# Pairing a Minibinder with a Strand of a Universal Stress Protein

A methionine lay midway along a largely hydrophobic β-strand at the end of the target, a bacterial protein of the universal stress protein family. This strand, with nearby helices and loops, formed the site for a 63-residue minibinder. All structures and outcomes described here were predicted by computation, and none was measured.

Target sequence: MKFSKIMVGVEESPDALKAFHYAIQKAKEEQAELVIVSILEEKEINVYQSLDKNYWQEQLAKLEKQTEKYQQEALANGIDKVSVIVNEGNPGELIINKLIPLNKPDLLIIGSKSTSKLKSFFGSQAAYMARYAPISVMIIR

Starting binder: SMAYKVTIDGIYEGIPITIILMIPQKPGMTKEDAKQEGLDYLKSLGFIDMEATVEDVELEDNQ

This is the structural model for those sequences.
Amino acid sequence: MKFSKIMVGVEESPDALKAFHYAIQKAKEEQAELVIVSILEEKEINVYQSLDKNYWQEQLAKLEKQTEKYQQEALANGIDKVSVIVNEGNPGELIINKLIPLNKPDLLIIGSKSTSKLKSFFGSQAAYMARYAPISVMIIR
Amino acid sequence: SMAYKVTIDGIYEGIPITIILMIPQKPGMTKEDAKQEGLDYLKSLGFIDMEATVEDVELEDNQ
Repeated sequence: MKFSKIMVGVEESPDALKAFHYAIQKAKEEQAELVIVSILEEKEINVYQSLDKNYWQEQLAKLEKQTEKYQQEALANGIDKVSVIVNEGNPGELIINKLIPLNKPDLLIIGSKSTSKLKSFFGSQAAYMARYAPISVMIIR
Repeated sequence: SMAYKVTIDGIYEGIPITIILMIPQKPGMTKEDAKQEGLDYLKSLGFIDMEATVEDVELEDNQ
């Protein structure tokens, strides 16, 4: 069994790095493309958007810079094709309904828990993606 | 099209990982064949302490 295009969901947290580092290792072993996906969750930003018209753009720009750092790390580890996607919205719905169909990966790698103390973003999102993904999934716990 | 969805819980380098493999059905392939293919694959990668289940799933075509 061989994978050619791996999509990895990353979030802004230390524990999300486990899934990302596993995805780098896996892409090296399989000689696969890597697609790094970061999603700014809409629920966290609605309050700030109503109070500061520039705040949203700052958070997106920050996430884009962080995701570019991940891209550079993957390239430095010898992965030939690395792309990044930064979107906003519900992570599970975006990945399942939009990003997988558009990018056609054959493996999705995600973490199982969010580091958010108020919400379990990757907990319930990981369960959703495991249930509905039309491709193979690895959930790093 | 039809696939076997093989769900495997295992340990890789001390980390618990849940793996879901979508294996296309082939003529003569059974659920047990698909399960064993998934287990053999992960064993070759160094996974241990694995438990697996398998189910039939219908995949929507990319059309």

That methionine was the target's Met138. The binder's second strand ran alongside it, making backbone hydrogen bonds with the target's Val137, Ile139 and Arg141. Each mutant was made from the best design so far, called the incumbent, and compared with it.

## 1. I20E

The I20E mutant was predicted to bind far less strongly than the starting design, which remained the incumbent. On the binder's second strand, Ile20 had rested against the target's Ala130 and Val137 and paired with the backbone of Val137. The mutant could not be placed reliably, probably because burying a charge among these nonpolar groups was costly.

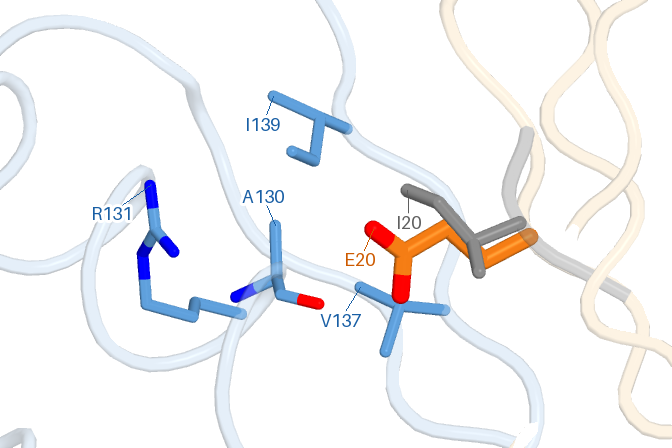
I20E laid onto the earlier design's pose, with the old side chain gray, the new one orange, and the target's Ala130, Arg131, Val137 and Ile139 blue. Here and below, any dashes link polar atoms that lie close in one sampled model; the text goes by what most predictions agree on, which may be fewer bonds.

## 2. P16V and M22N

The modelled binding of the P16V/M22N mutant underperformed that of the incumbent, and it was set aside. Near opposite ends of the binder's second strand, Pro16 had paired with and leaned on the target's Arg141, while Met22 had covered the target's Pro134 and Ile135 and hydrogen-bonded through its backbone to Ser136. No dependable arrangement emerged for the mutant. Short, polar asparagine may have suited the nonpolar patch poorly, but neither mutation was tested alone.

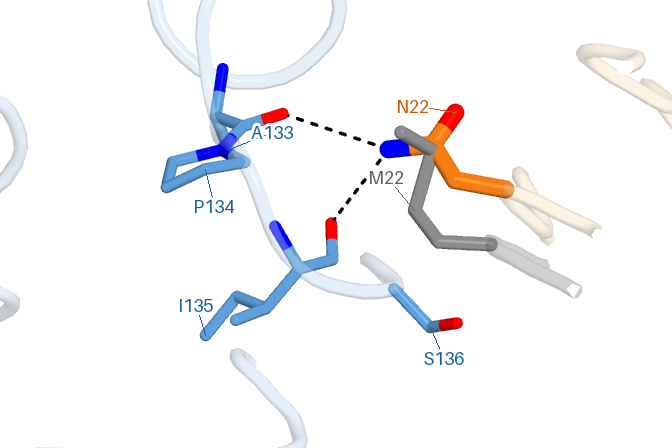
M22N beside the target's Ala133, Pro134, Ile135 and Ser136.

## 3. I19V

After I19V, the interface was predicted to be far more stable, and this mutant became the incumbent. Position 19, in the middle of the binder's second strand, lay against the target's Met138 both before and after. Valine kept the β-branched shape that suits strands while shedding one carbon. It may have fitted the space more comfortably, although the contacts did not explain so large a gain.

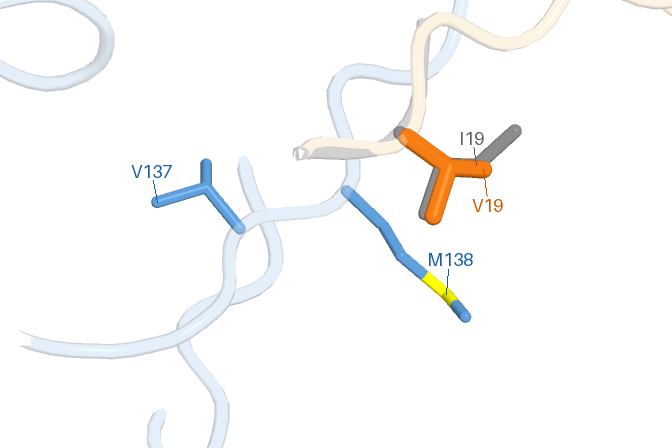
I19V near the target's Val137 and Met138.

## 4. E37W

E37W was evaluated next, and it gave a far looser predicted binder than the incumbent. Glu37, in the binder's helix, had only grazed the target's Met1, and tryptophan found no lasting partner. The binder's Tyr41 gained a hydrogen bond to the Met1 backbone, but its Leu21 and Ile23 lost their packing against that residue. The bulky ring may therefore have disturbed this cluster indirectly. Glu37 was kept.

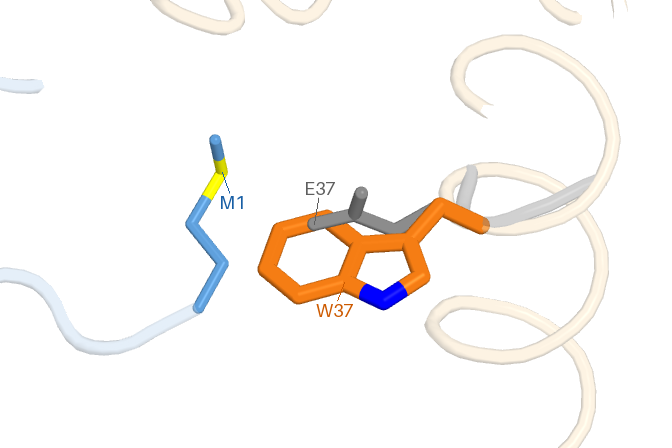
E37W and the target's Met1.

## 5. L45I and E60P

The L45I/E60P mutant seemed, by prediction, to bind more strongly than the incumbent, and both mutations were carried forward. Position 45 in the binder's helix merely brushed the target's Lys26 with either side chain. In a binder loop, Glu60 had lacked a steady contact, whereas Pro60 settled against the target's Pro134. This added nonpolar contact, perhaps with a stiffer loop, offered a plausible explanation, but the two contributions were not separated.

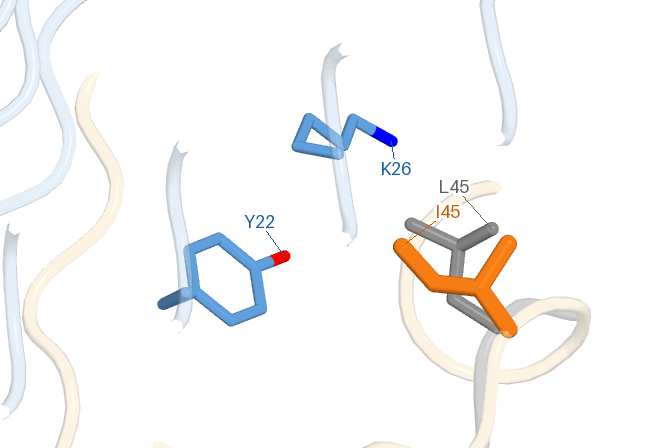
L45I near the target's Tyr22 and Lys26.

## 6. K5E

With K5E, computed binding fell far short of the incumbent's, so lysine stayed. From the binder's first strand, Lys5 had hydrogen-bonded to the backbone of the target's Ala130 and Arg131, while Glu5 scarcely reached Ala130. Lysine can donate hydrogen bonds to carbonyl oxygens and a carboxylate cannot, which likely accounted for the loss.

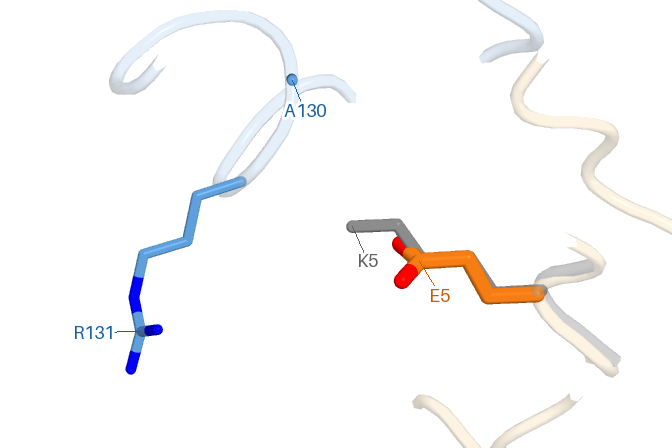
K5E beside the target's Ala130 and Arg131.

## 7. T18Q

After T18Q, the modelled interface was less stable, and the incumbent stood. Both residues maintained the backbone hydrogen bonding between the binder's second strand and the target's Ile139. However, threonine had packed against the target's Phe122, whereas glutamine lay on Ile139 instead. Losing the aromatic partner, or threonine's preference for strands, may have outweighed the new contact.

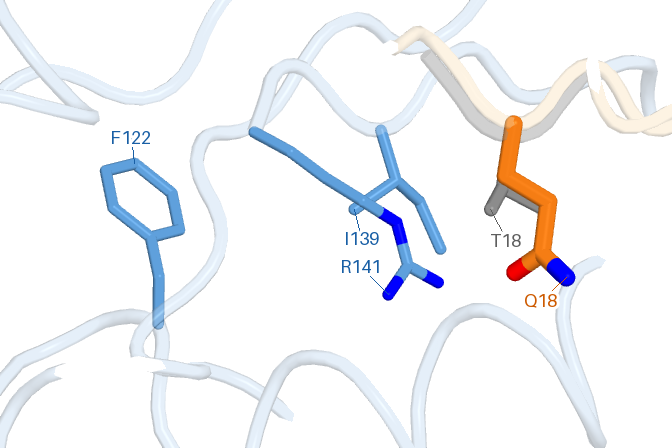
T18Q among the target's Phe122, Ile139 and Arg141.

## 8. Q63K

Q63K produced a binder expected to be about as tight as the incumbent, and it was not adopted. The binder's last residue, Gln63, had made only glancing contact with the target's Pro134, and lysine made none that persisted. So peripheral a position apparently had little to lose.

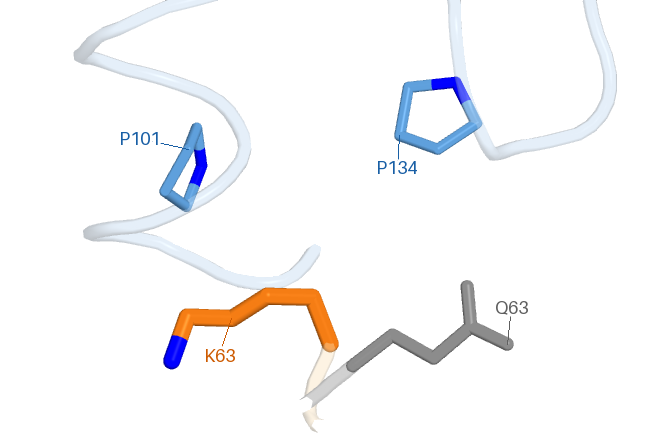
Q63K with the target's Pro101 and Pro134.

## 9. K5Y and L59F

The K5Y/L59F mutant was predicted to bind far less strongly than the incumbent and was dropped. The binder's Tyr5 hydrogen-bonded to the target backbone at Ala133, in place of lysine's bonds to Ala130 and Arg131. On the binder's third strand, Phe59 gave up leucine's contact with the target's Pro134, and the binder's Ile20 also parted from the target's Ala130. The result echoed K5E in suggesting a role for lysine, though either aromatic ring could have contributed.

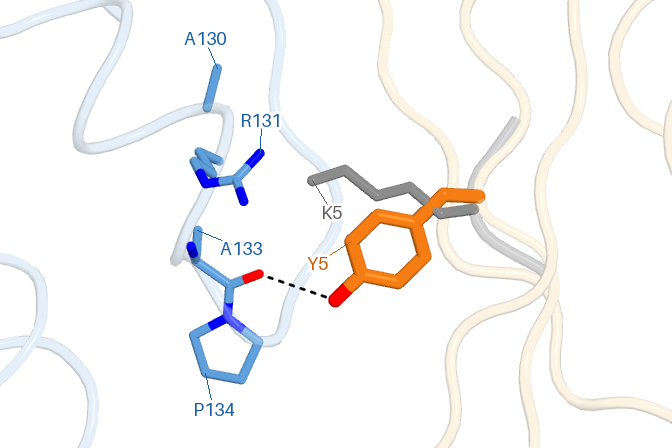
K5Y near the target's Ala130, Arg131, Ala133 and Pro134.

## 10. V19I

The V19I mutant greatly underperformed the incumbent in predicted binding, so valine was retained. The restored isoleucine still met the target's Met138, and again the contacts offered no explanation. The reversal did show that the preference for valine persisted after the binder had acquired Ile45 and Pro60.

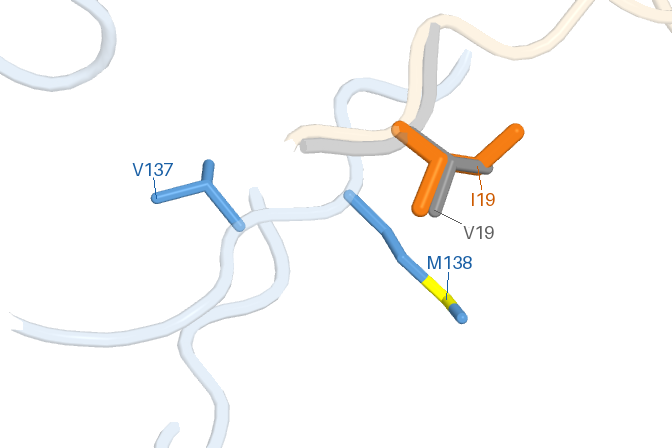
V19I beside the target's Val137 and Met138.

## 11. I17Y and P60I

After I17Y and P60I, the computed interface was far less stable, and neither was kept. On the binder's second strand, Ile17 had nestled against the target's Tyr22 and Ile140, but tyrosine only skimmed Ile139 and Arg141. The binder's Ile60 lost proline's contact with the target's Pro134.

Elsewhere, the binder's Phe47 gained packing against the target's Tyr22 and Met138, and its Asn62 bonded to the Pro134 backbone. Meanwhile, binder residues Tyr12, Ile20 and Leu59 let go of the target's Gln25, Ala130 and Pro134, respectively. Tyrosine may have been too large for its niche, but the blame could not be divided between the mutations.

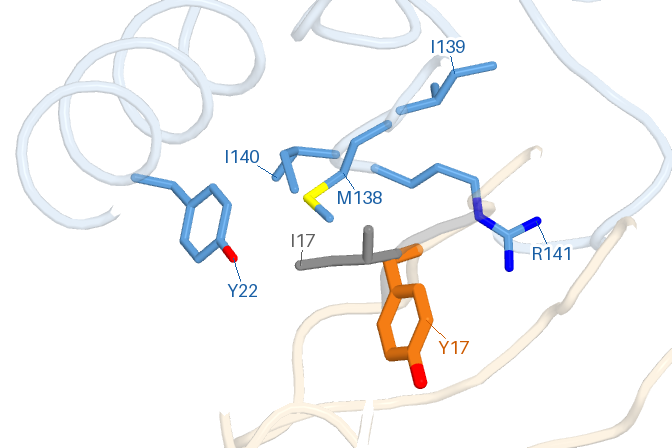
I17Y with the target's Tyr22, Met138, Ile139, Ile140 and Arg141.

## 12. T18E and L59F

T18E and L59F together gave a looser predicted binder, leaving the incumbent in place. The binder's Glu18 kept its backbone pairing with the target's Ile139, packed against that residue and formed a salt bridge with Arg141. Like glutamine before it, however, it lost the target's Phe122. This time the binder's Phe59 stayed on the target's Pro134, although Ile20 again lost the target's Ala130. The new salt bridge apparently could not offset the costs of the pair.

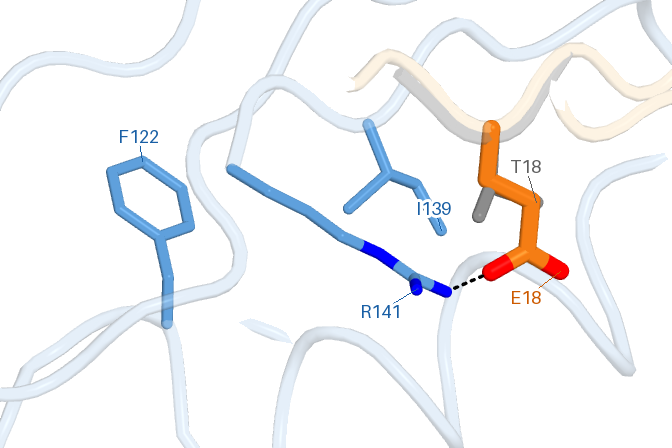
T18E among the target's Phe122, Ile139 and Arg141.

## 13. M22I and Y41F

In the prediction, the M22I/Y41F mutant bound far less strongly than the incumbent, and it was discarded. The binder's Ile22 retained its contacts with the target's Ile135 and Ser136 but no longer reached Pro134. In the binder's helix, Phe41 still lay against the target's Met1 and Phe3, but tyrosine's hydrogen bond to Lys26 was gone. The binder also shifted, and its Leu59 left Pro134. The shorter reach of isoleucine, the missing hydroxyl or both may have been responsible.

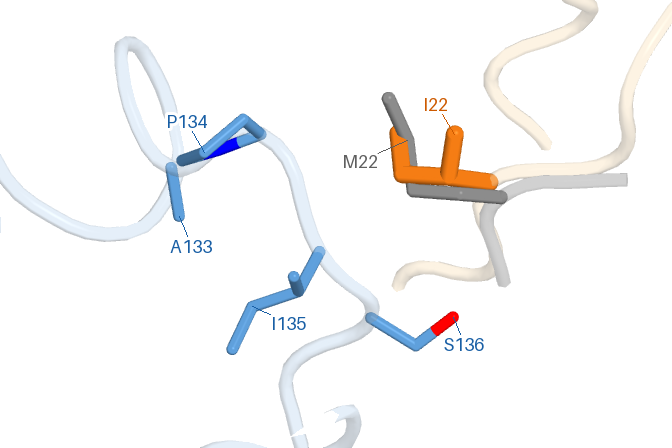
M22I beside the target's Ala133, Pro134, Ile135 and Ser136.

## 14. I23R and Y41Q

With I23R and Y41Q, modelled binding lagged far behind that of the incumbent, which was retained. The binder's Ile23, on the second strand, and Tyr41 had both pressed against the target's Met1, with tyrosine also engaging the target's Phe3 and Lys26. The mutant's placement was too uncertain to describe. Two polar replacements probably undermined this hydrophobic cluster, though their separate effects were unknown.

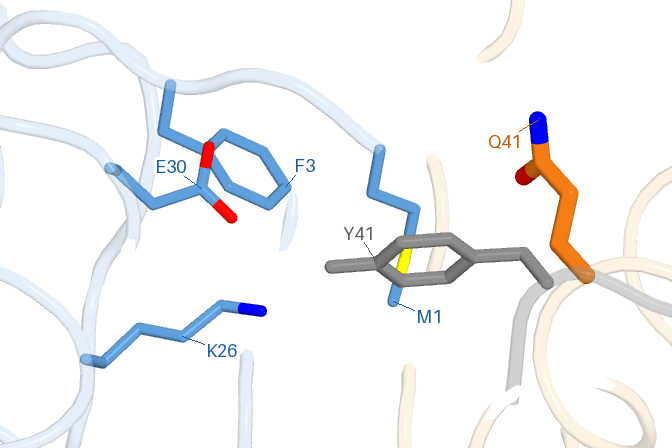
Y41Q near the target's Met1, Phe3, Lys26 and Glu30.

## 15. Y12H and I20M

After Y12H and I20M, the interface was predicted to be more stable, and this mutant became the incumbent. On the binder's first strand, His12 preserved the packing against the target's Tyr22 and hydrogen-bonded to it, whereas Tyr12 had bonded to the target's Gln25. The binder's Met20 kept isoleucine's contacts with the target's Ala130 and Val137 and extended to Ile139. A longer, flexible hydrophobic chain plausibly suited the patch where glutamate had fared badly, but the gain belonged to the pair.

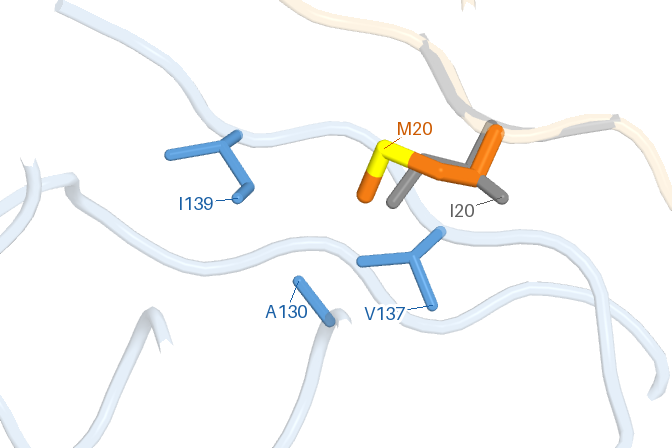
I20M among the target's Ala130, Val137 and Ile139.

## 16. P16Q

P16Q yielded a binder computed to be about as tight as the incumbent, so proline stayed. Glutamine preserved both the backbone pairing and the packing with the target's Arg141, neither of which seemed to require proline's ring. This tolerance hinted that M22N had been the costlier partner of P16V, although valine need not behave like glutamine.

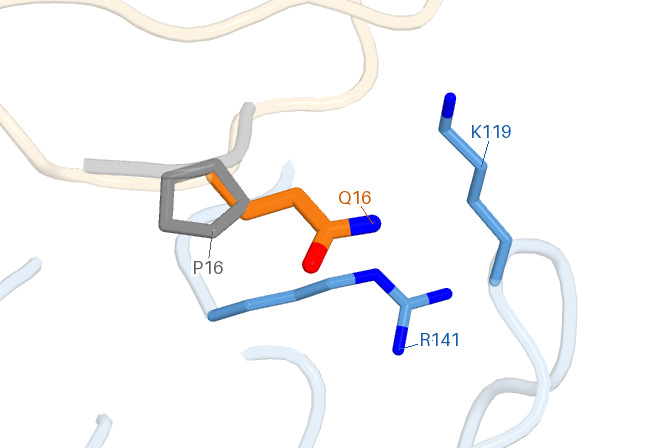
P16Q near the target's Lys119 and Arg141.

## The best design

The best design overall was mutant 15, which carried Y12H, I19V, I20M, L45I and E60P. It was predicted to bind far better than the starting design, and its interface was modelled with confidence.

Final binder: SMAYKVTIDGIHEGIPITVMLMIPQKPGMTKEDAKQEGLDYLKSIGFIDMEATVEDVELPDNQ

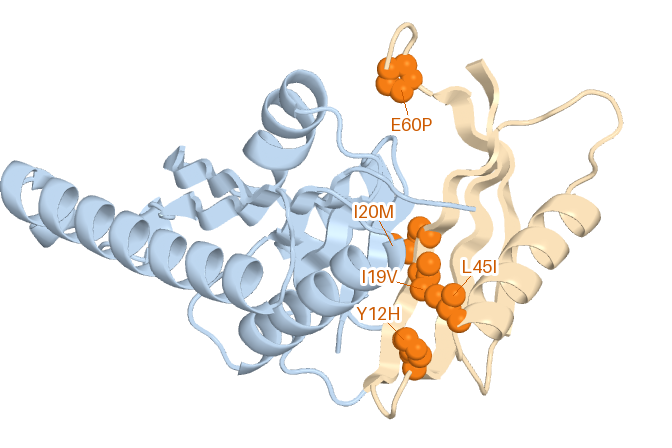
The whole final complex, with the target pale blue, the binder pale orange, and side chains that differ from the start as orange spheres.

## What this target wanted from a binder

The predictions favored a binder strand paired with the target's last strand and lined with mostly nonpolar side chains of particular sizes. The clearest preference was for valine over isoleucine at binder position 19, against the target's Met138. Around it, the favored binder had Ile17 against the target's Tyr22 and Ile140, Thr18 against Phe122, Met20 across Ala130, Val137 and Ile139, and Met22 over Pro134 and Ile135.

On the flanks, the predictions favored the binder's Lys5 as a hydrogen-bond donor to the target backbone at Ala130. The binder's Leu21, Ile23 and Tyr41 surrounded the target's Met1, with the tyrosine also bonding to the target's Lys26 and Glu30. The binder's Leu59 and Pro60 covered the target's Pro134, and its His12 engaged the target's Tyr22. Support for binder positions 12, 17, 22, 23, 41, 59 and 60, and for methionine at 20, came from paired mutations and was less certain.

Binder positions 16 and 63 each tolerated a polar replacement. The predictions argued against glutamate at 5 or 20, long polar side chains at 18, tryptophan at 37, and changes that stripped packing from the target's Met1 or Pro134, even when a new hydrogen bond appeared in exchange.